Side-chain edits in a minibinder against holo-[acyl-carrier-protein] synthase

The target, bacterial holo-[acyl-carrier-protein] synthase: MIVGIGIDITEIDRIAKGWGRFGDRFARRILHPHEVVRMPAANPVAFLAGRFAVKEAAVKALGTGFSGGIGPRDIEVGVAPAGAPQLVLHGKAAARMEALGATRTHVSLTHGRDTAAAVVILES

The starting binder, 65 residues long: MGEIFKIDERPDGSVSVFARINMMNSVAQLEYSINAIEKSDLPEDKKEIIKALLRDVIELVKAAQ

A model of the two together, with the target as the first chain:
Amino acid sequence: MIVGIGIDITEIDRIAKGWGRFGDRFARRILHPHEVVRMPAANPVAFLAGRFAVKEAAVKALGTGFSGGIGPRDIEVGVAPAGAPQLVLHGKAAARMEALGATRTHVSLTHGRDTAAAVVILES
Amino acid sequence: MGEIFKIDERPDGSVSVFARINMMNSVAQLEYSINAIEKSDLPEDKKEIIKALLRDVIELVKAAQ
Repeated sequence: MIVGIGIDITEIDRIAKGWGRFGDRFARRILHPHEVVRMPAANPVAFLAGRFAVKEAAVKALGTGFSGGIGPRDIEVGVAPAGAPQLVLHGKAAARMEALGATRTHVSLTHGRDTAAAVVILES
Repeated sequence: MGEIFKIDERPDGSVSVFARINMMNSVAQLEYSINAIEKSDLPEDKKEIIKALLRDVIELVKAAQ
């Protein structure tokens, strides 16, 4: 049973502006440390936009947004052994997922020309 | 009761959707969400992106069953 659905469409230009002004500091505000090591040199803006879209979708699925001590770094986008994207929640985001009774997550992410879009669902 | 379906379209063109649908079947919940998006006031290009994502997760849920 799905206990939460979150969707986000993020404009890549928004991310490009933050990266252009702050560089690595912008990335570290969005990314969990385990994600920073996977950031590509060639196209960091597209990577950041995808991660941001997933994190926004995740906190919508939790029903919280980025509030109550839940920030973007509390939503880690990892890779499962089979290579699929996988959420790992930390801190108060993990506590919220447990309070919802959710035991599984599913993530889909796509990039368009000017957007990154993601869906996150939480299943019990 | 227990159904929540909120769409937030921001001035920069970004879109967020928040939903809680109290149904027993995950695929039925996702299909309900697709219909709700179709009936919404979102621009058609945004509707198509969201519906495609929801169809992708239907397949993920089926594979996990």

The site is mostly beta sheet. The binder's second strand pairs with the target strand carrying Ile5, Ile7 and Ile9. Its first helix meets target Ile2 and Glu123, and its second helix lies across the sheet, over target Ser108, Ala117, Val119 and Ile121. All structures and effects on binding here are computed, not measured.

Each variant is made from the running best, initially the starting binder, and compared with it. Residues belong to the binder unless marked as the target's.

Is Met24Lys predicted to help or harm binding?

Result: It harms predicted binding greatly and is dropped. Met24 sits in a loop and only grazes target Met1. The variant cannot be placed reliably on the target, and so faint an original contact does not explain the loss.

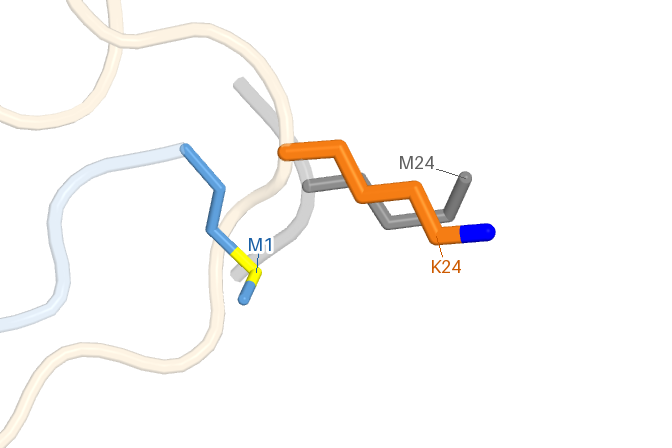
Met24Lys beside target Met1, with the old side chain gray, the new one orange and the target blue. Throughout, dashed lines are the polar contacts of just the one model drawn; some don't hold up in repeat predictions, and the text doesn't count them.

What does Leu53Tyr do to the interaction with the target?

Result: It loosens the modelled interaction sharply, so leucine stays. Leu53, on the second helix, rests against target Ser108, Thr110, Ala117, Ala118 and Val119. No dependable complex emerges with tyrosine, whose large, rigid ring may not fit so close to the sheet.

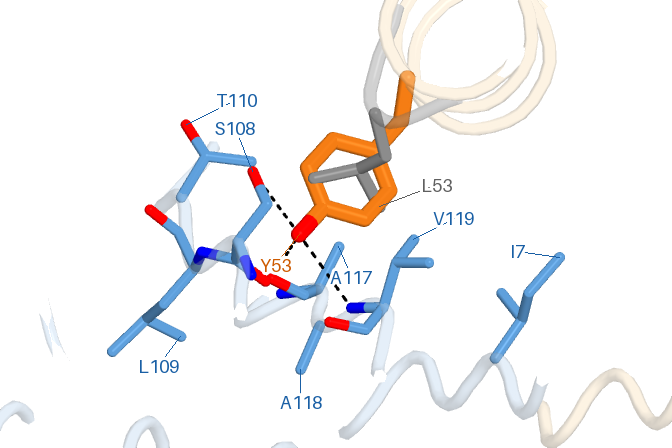
Leu53Tyr with nearby target residues, including Ser108, Thr110, Ala117 and Val119.

Is the Val57Gly variant a weaker or stronger partner for the target?

Result: Much stronger, by prediction, and it becomes the running best. Val57, on the second helix, presses against target Val119 and Ile121. Glycine only brushes that isoleucine, while Asp56 gains packing against target Ser108. Glycine usually costs helix stability, but removing the side chain may let this helix settle better on the sheet.

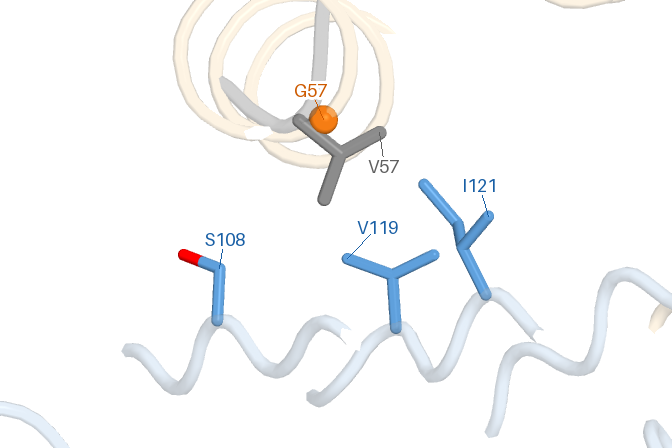
Val57Gly with target Ser108, Val119 and Ile121.

Is Val17Met/Lys46Met better, worse or the same as the running best?

Result: Far worse in predicted binding, and neither edit is kept. On the second strand, Met17 still meets target Ile7 but loses valine's backbone hydrogen bond to it. On the second helix, Met46 gives up lysine's packing against target Ile9 and its salt bridge to target Glu11. Ser16 also loses its bond to target Asp8. Either edit could be responsible.

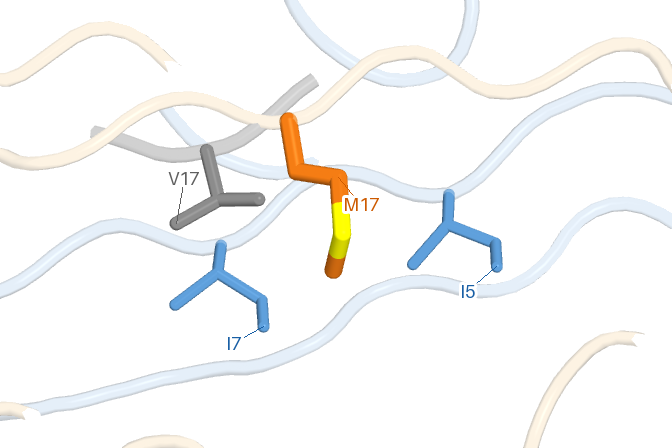
Val17Met with target Ile5 and Ile7.

Does Ser16Glu/Arg20Trp help or harm binding?

Result: It is predicted to do great harm and is set aside. Both edits lie on the second strand. Ser16 hydrogen-bonds to target Asp8 and leans on target Lys60, whereas Glu16 holds no lasting contact. Position 20 skims target Val3 either way. Val15 and Val17 lose their backbone bonds to the target. Repulsion between glutamate and target Asp8 could pry the strands apart, though tryptophan may contribute.

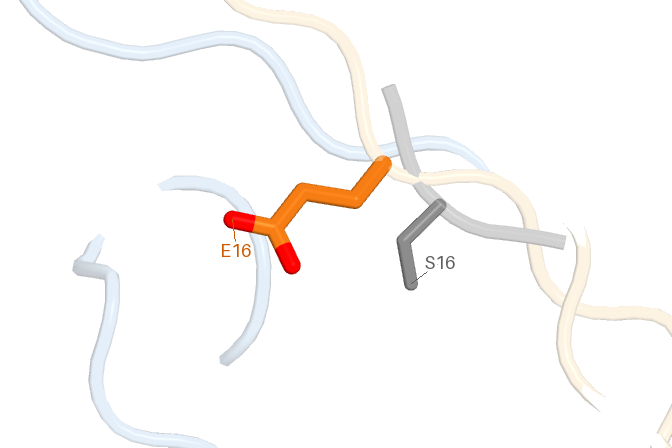
Ser16Glu, with the old binder laid onto the new pose and no target residue near enough to draw.

What does Ser26Leu do to the interaction?

Result: It loosens the computed interaction greatly, and serine stays. From the first helix, Ser26 hydrogen-bonds to target Glu123 and to the backbone of target Met1 and Ile2. Leucine is bulkier and has no hydroxyl, which may be why the variant finds no convincing position on the target.

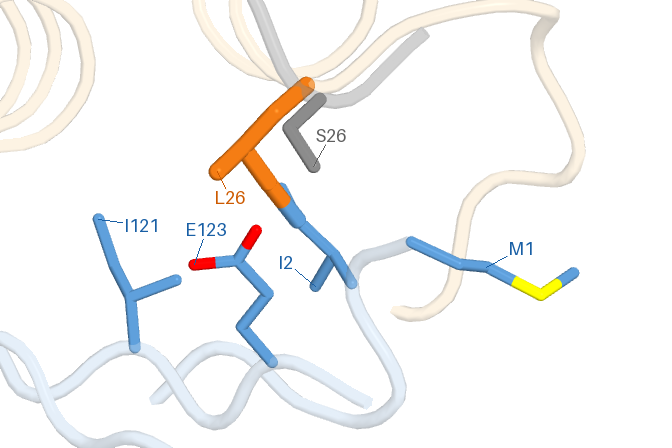
Ser26Leu with target Met1, Ile2, Ile121 and Glu123.

Is the Ser14Trp/Val61His variant a weaker or stronger partner?

Result: Far weaker, as modelled, so it is discarded. Ser14, on the second strand, lightly touches target Ile9 and Glu11, and Val61, on the second helix, sits against target Glu123. Both replacements add bulk, but the complex is too uncertain to show which matters.

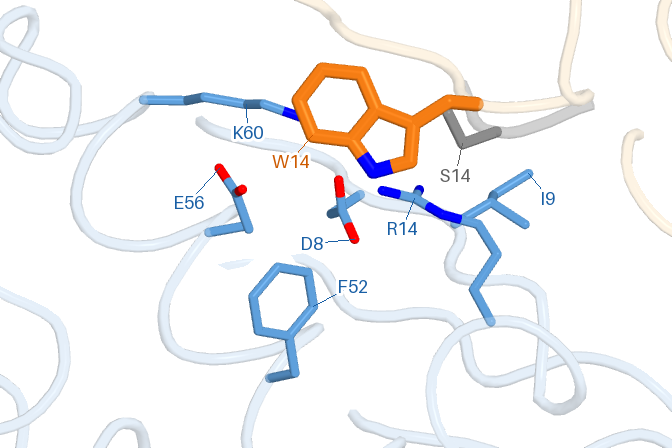
Ser14Trp with nearby target residues, including Asp8, Ile9, Arg14 and Lys60.

With Gly57 in place, is Leu53Tyr better, worse or the same as the running best?

Result: Far worse in predicted binding, and again rejected. Leu53 covers target Ser108 and Ala117 through Val119, while the tyrosine variant has no reliable placement. Trimming the side chain one helical turn away apparently does not make room for the ring.

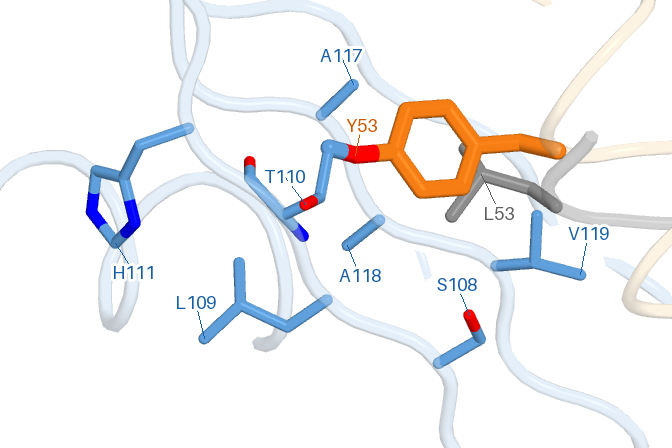
Leu53Tyr with target Ser108 through His111 and Ala117 through Val119.

Does Ala64Tyr help or harm binding?

Result: It harms predicted binding, so alanine stays. Near the end of the second helix, Ala64 scarcely reaches target Arg104 and His106, while tyrosine lies against both. The contacts do not explain the loss, a reminder that touching more of the target need not improve a design.

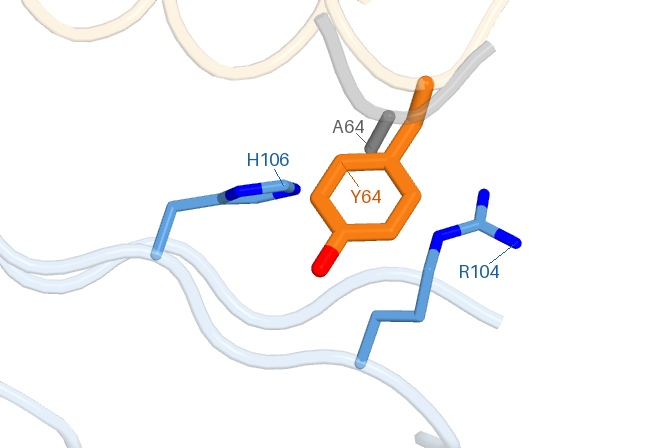
Ala64Tyr with target Arg104 and His106.

What does Met23Tyr/Lys46Val do to the interaction?

Result: It loosens the modelled interaction sharply and is not kept. Loop position 23 loses a faint contact with target Met1. Val46 hardly reaches target Ile9 and cannot form lysine's salt bridge to target Glu11, although the Ala64 backbone gains a bond to target Arg104. Both variants lacking Lys46 fare badly, suggesting that its reach and charge matter, but neither changes it alone.

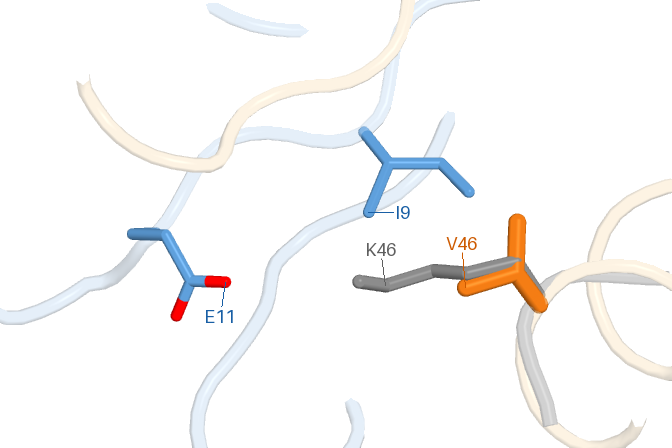
Lys46Val with target Ile9 and Glu11.

Is the Ile49Met/Leu53Ile variant a weaker or stronger partner?

Result: Weaker, by prediction, and the running best stands. On the second helix, Met49 keeps the contact with target Ile9 and adds target Thr115 and Ala117. Ile53 keeps leucine's partners and adds target Leu109. Asp56, however, loses its packing against target Ser108. The new shapes may seat the helix less well despite the added contacts.

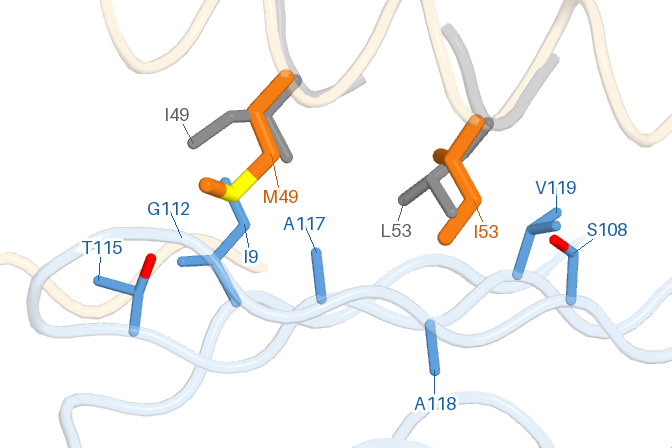
Ile49Met/Leu53Ile with nearby target residues, including Ile9, Ser108, Thr115 and Ala117.

Is Val15Ile/Val17Ala better, worse or the same as the running best?

Result: Worse in computed binding, so both valines stay. These strand positions keep their backbone bonds and packing with target Ile9 and Ile7, respectively. Elsewhere, Ser16 loses its bond to target Asp8, Phe18 its contact with target Gly63, and Gln29 its bond to the backbone of target Ile2. Resizing the pair may shift the rest of the binder.

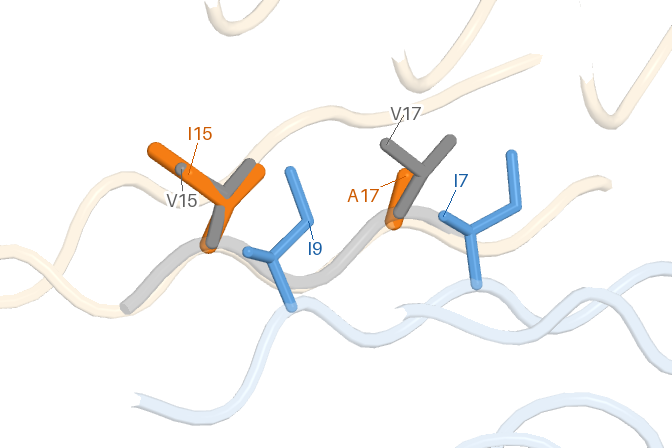
Val15Ile/Val17Ala with target Ile7 and Ile9.

Does Arg10Asn/Leu53Phe help or harm binding?

Result: It harms predicted binding greatly and is dropped. Asn10 removes a first-strand positive charge near target Lys60, and Phe53 puts a ring where leucine meets target Ser108 and Ala117 through Val119. No trustworthy complex results. The resemblance to Leu53Tyr points toward the ring, though this variant does not isolate it.

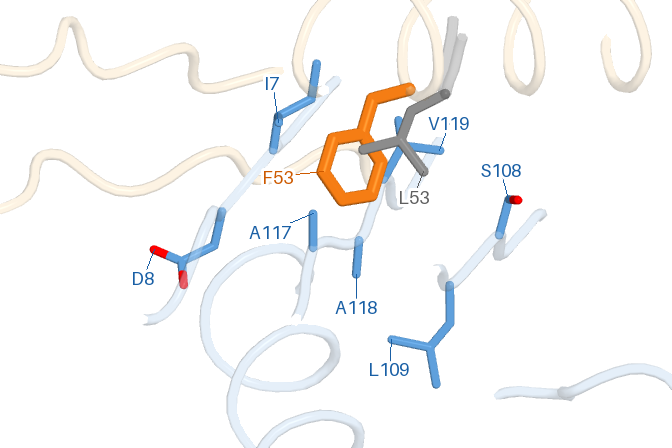
Leu53Phe, laid onto the earlier design's pose, with target residues including Ile7, Ser108 and Val119.

What does Glu3Asn/Met24Lys do to the interaction?

Result: It tightens the predicted interaction, and both loop edits enter the running best. Position 3 has no persistent target contact before or after, and Lys24 only grazes target Met1, against which methionine was packed. These contacts do not explain the gain. Met24Lys alone fares badly in the starting binder, so its effect may depend on Asn3, Gly57 or both.

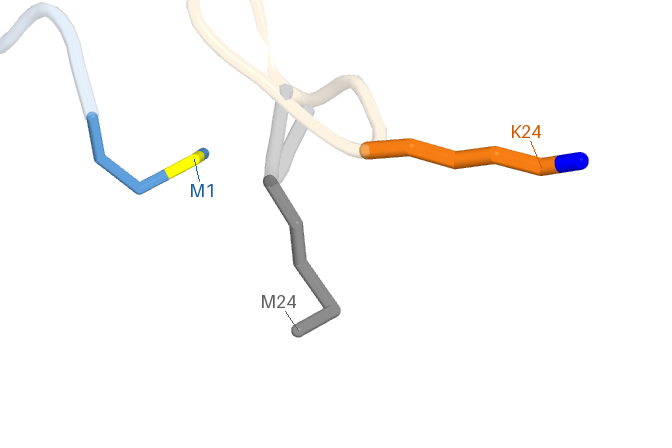
Met24Lys with target Met1.

Is the Asn25Gly/Gln29Lys variant a weaker or stronger partner?

Result: Apparently neither, with predicted binding about the same, so the running best is unchanged. Loop position 25 loses a marginal contact with target Met1. On the first helix, Lys29 rests on target Ile2 and bonds to its backbone just as glutamine does, suggesting that either long hydrogen-bond donor can serve.

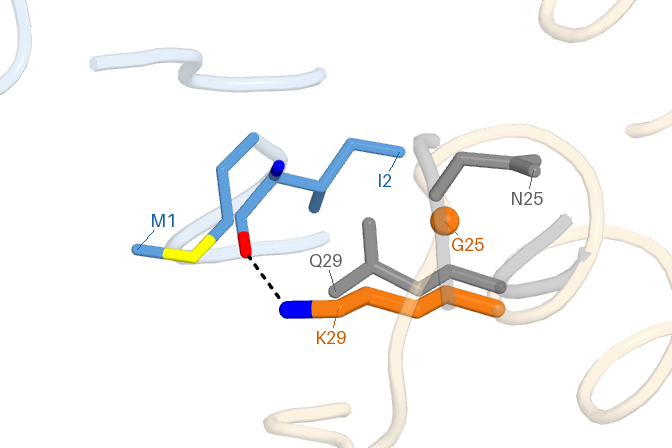
Asn25Gly/Gln29Lys with target Met1 and Ile2.

Is Leu53Met/Val61His better, worse or the same as the running best?

Result: Far worse in modelled binding, and it is set aside. Met53 retains leucine's partners and adds target Leu109, while His61 trades packing against target Glu123 for a hydrogen bond. Val15 and Leu30 lose their packing with target Ile9 and Ile121, and Asp56 its bond to target Ser108. Such scattered losses suggest a shifted binder, with neither edit singled out.

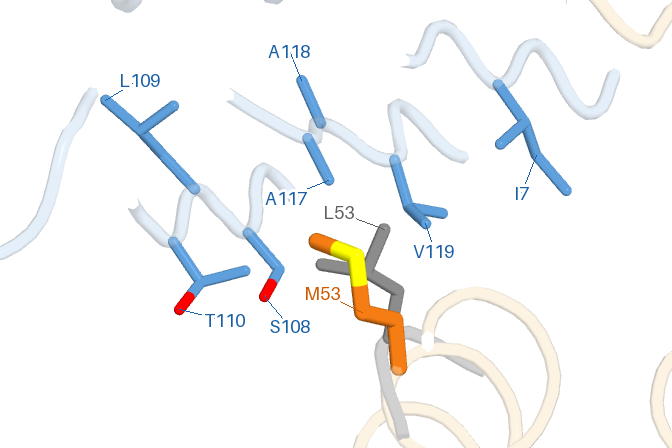
Leu53Met with nearby target residues, including Ser108, Leu109, Ala117 and Val119.

Does Val15Lys help or harm binding?

Result: It is predicted to do great harm, and valine stays. Lysine keeps the strand's backbone bond to target Ile9 but loses the side-chain packing. Ile49 also parts from that residue, and Ser16 loses its bond to target Asp8. New salt bridges from Arg10 and Asp12 to target Glu56 and Arg14 do not compensate. A charge probably suits this hydrophobic patch poorly.

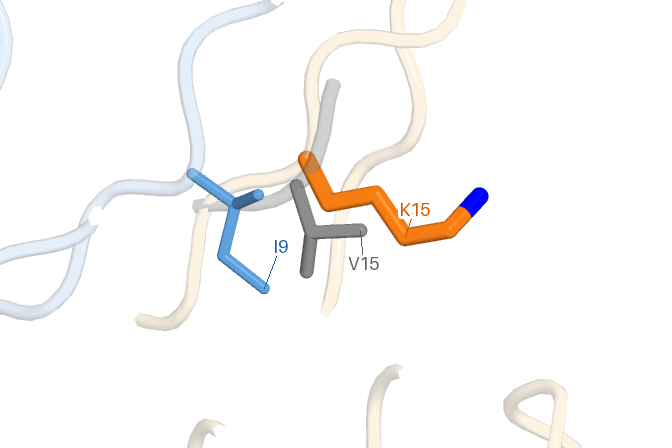
Val15Lys with target Ile9.

What does Phe5Val/Lys6Glu do to the interaction?

Result: It tightens the computed interaction and becomes the running best. Neither first-strand position keeps up a contact with the target, before or after, so the contacts offer no explanation. An effect on the binder's own fold or overall charge is possible, from either edit or both.

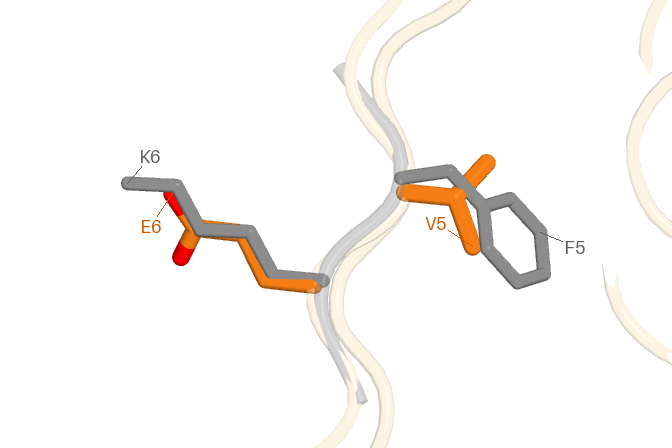
Phe5Val/Lys6Glu, with no target residue near enough to draw.

The best design overall carries Glu3Asn/Phe5Val/Lys6Glu/Met24Lys/Val57Gly. Its interface is modelled with confidence, and its predicted binding is far better than the starting binder's.

Its sequence: MGNIVEIDERPDGSVSVFARINMKNSVAQLEYSINAIEKSDLPEDKKEIIKALLRDGIELVKAAQ

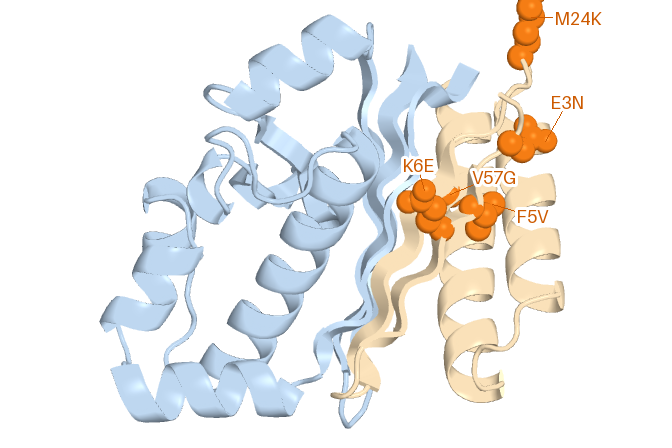
The whole final complex, with the target pale blue, the binder pale orange and side chains that differ from the start as orange spheres.

The predictions favor a binder that extends the target's sheet, with Val15, Val17 and Ala19 pairing with target Ile9, Ile7 and Ile5 and offering compact hydrophobic side chains. They favor small hydrogen-bonding residues at 16 and 26, facing target Asp8 and Glu123, and a long donor at 29 for the backbone of target Ile2. Leu30, Ile49, Ile50 and Leu54 cover the target's isoleucines. Along the second helix, the preferred arrangement has Lys46 reaching target Glu11, Leu53 over target Ala117 through Val119, Asp56 against target Ser108, and glycine rather than valine at 57.

The predictions argue against tyrosine at 53 or 64, lysine at 15 and leucine at 26. Paired edits also cast doubt on other replacements of Leu53, on replacing Val17 or Lys46, and on glutamate at 16 or histidine at 61. Added bulk at the interface brings no predicted gain in these variants, while positions with little or no target contact can still be worth varying.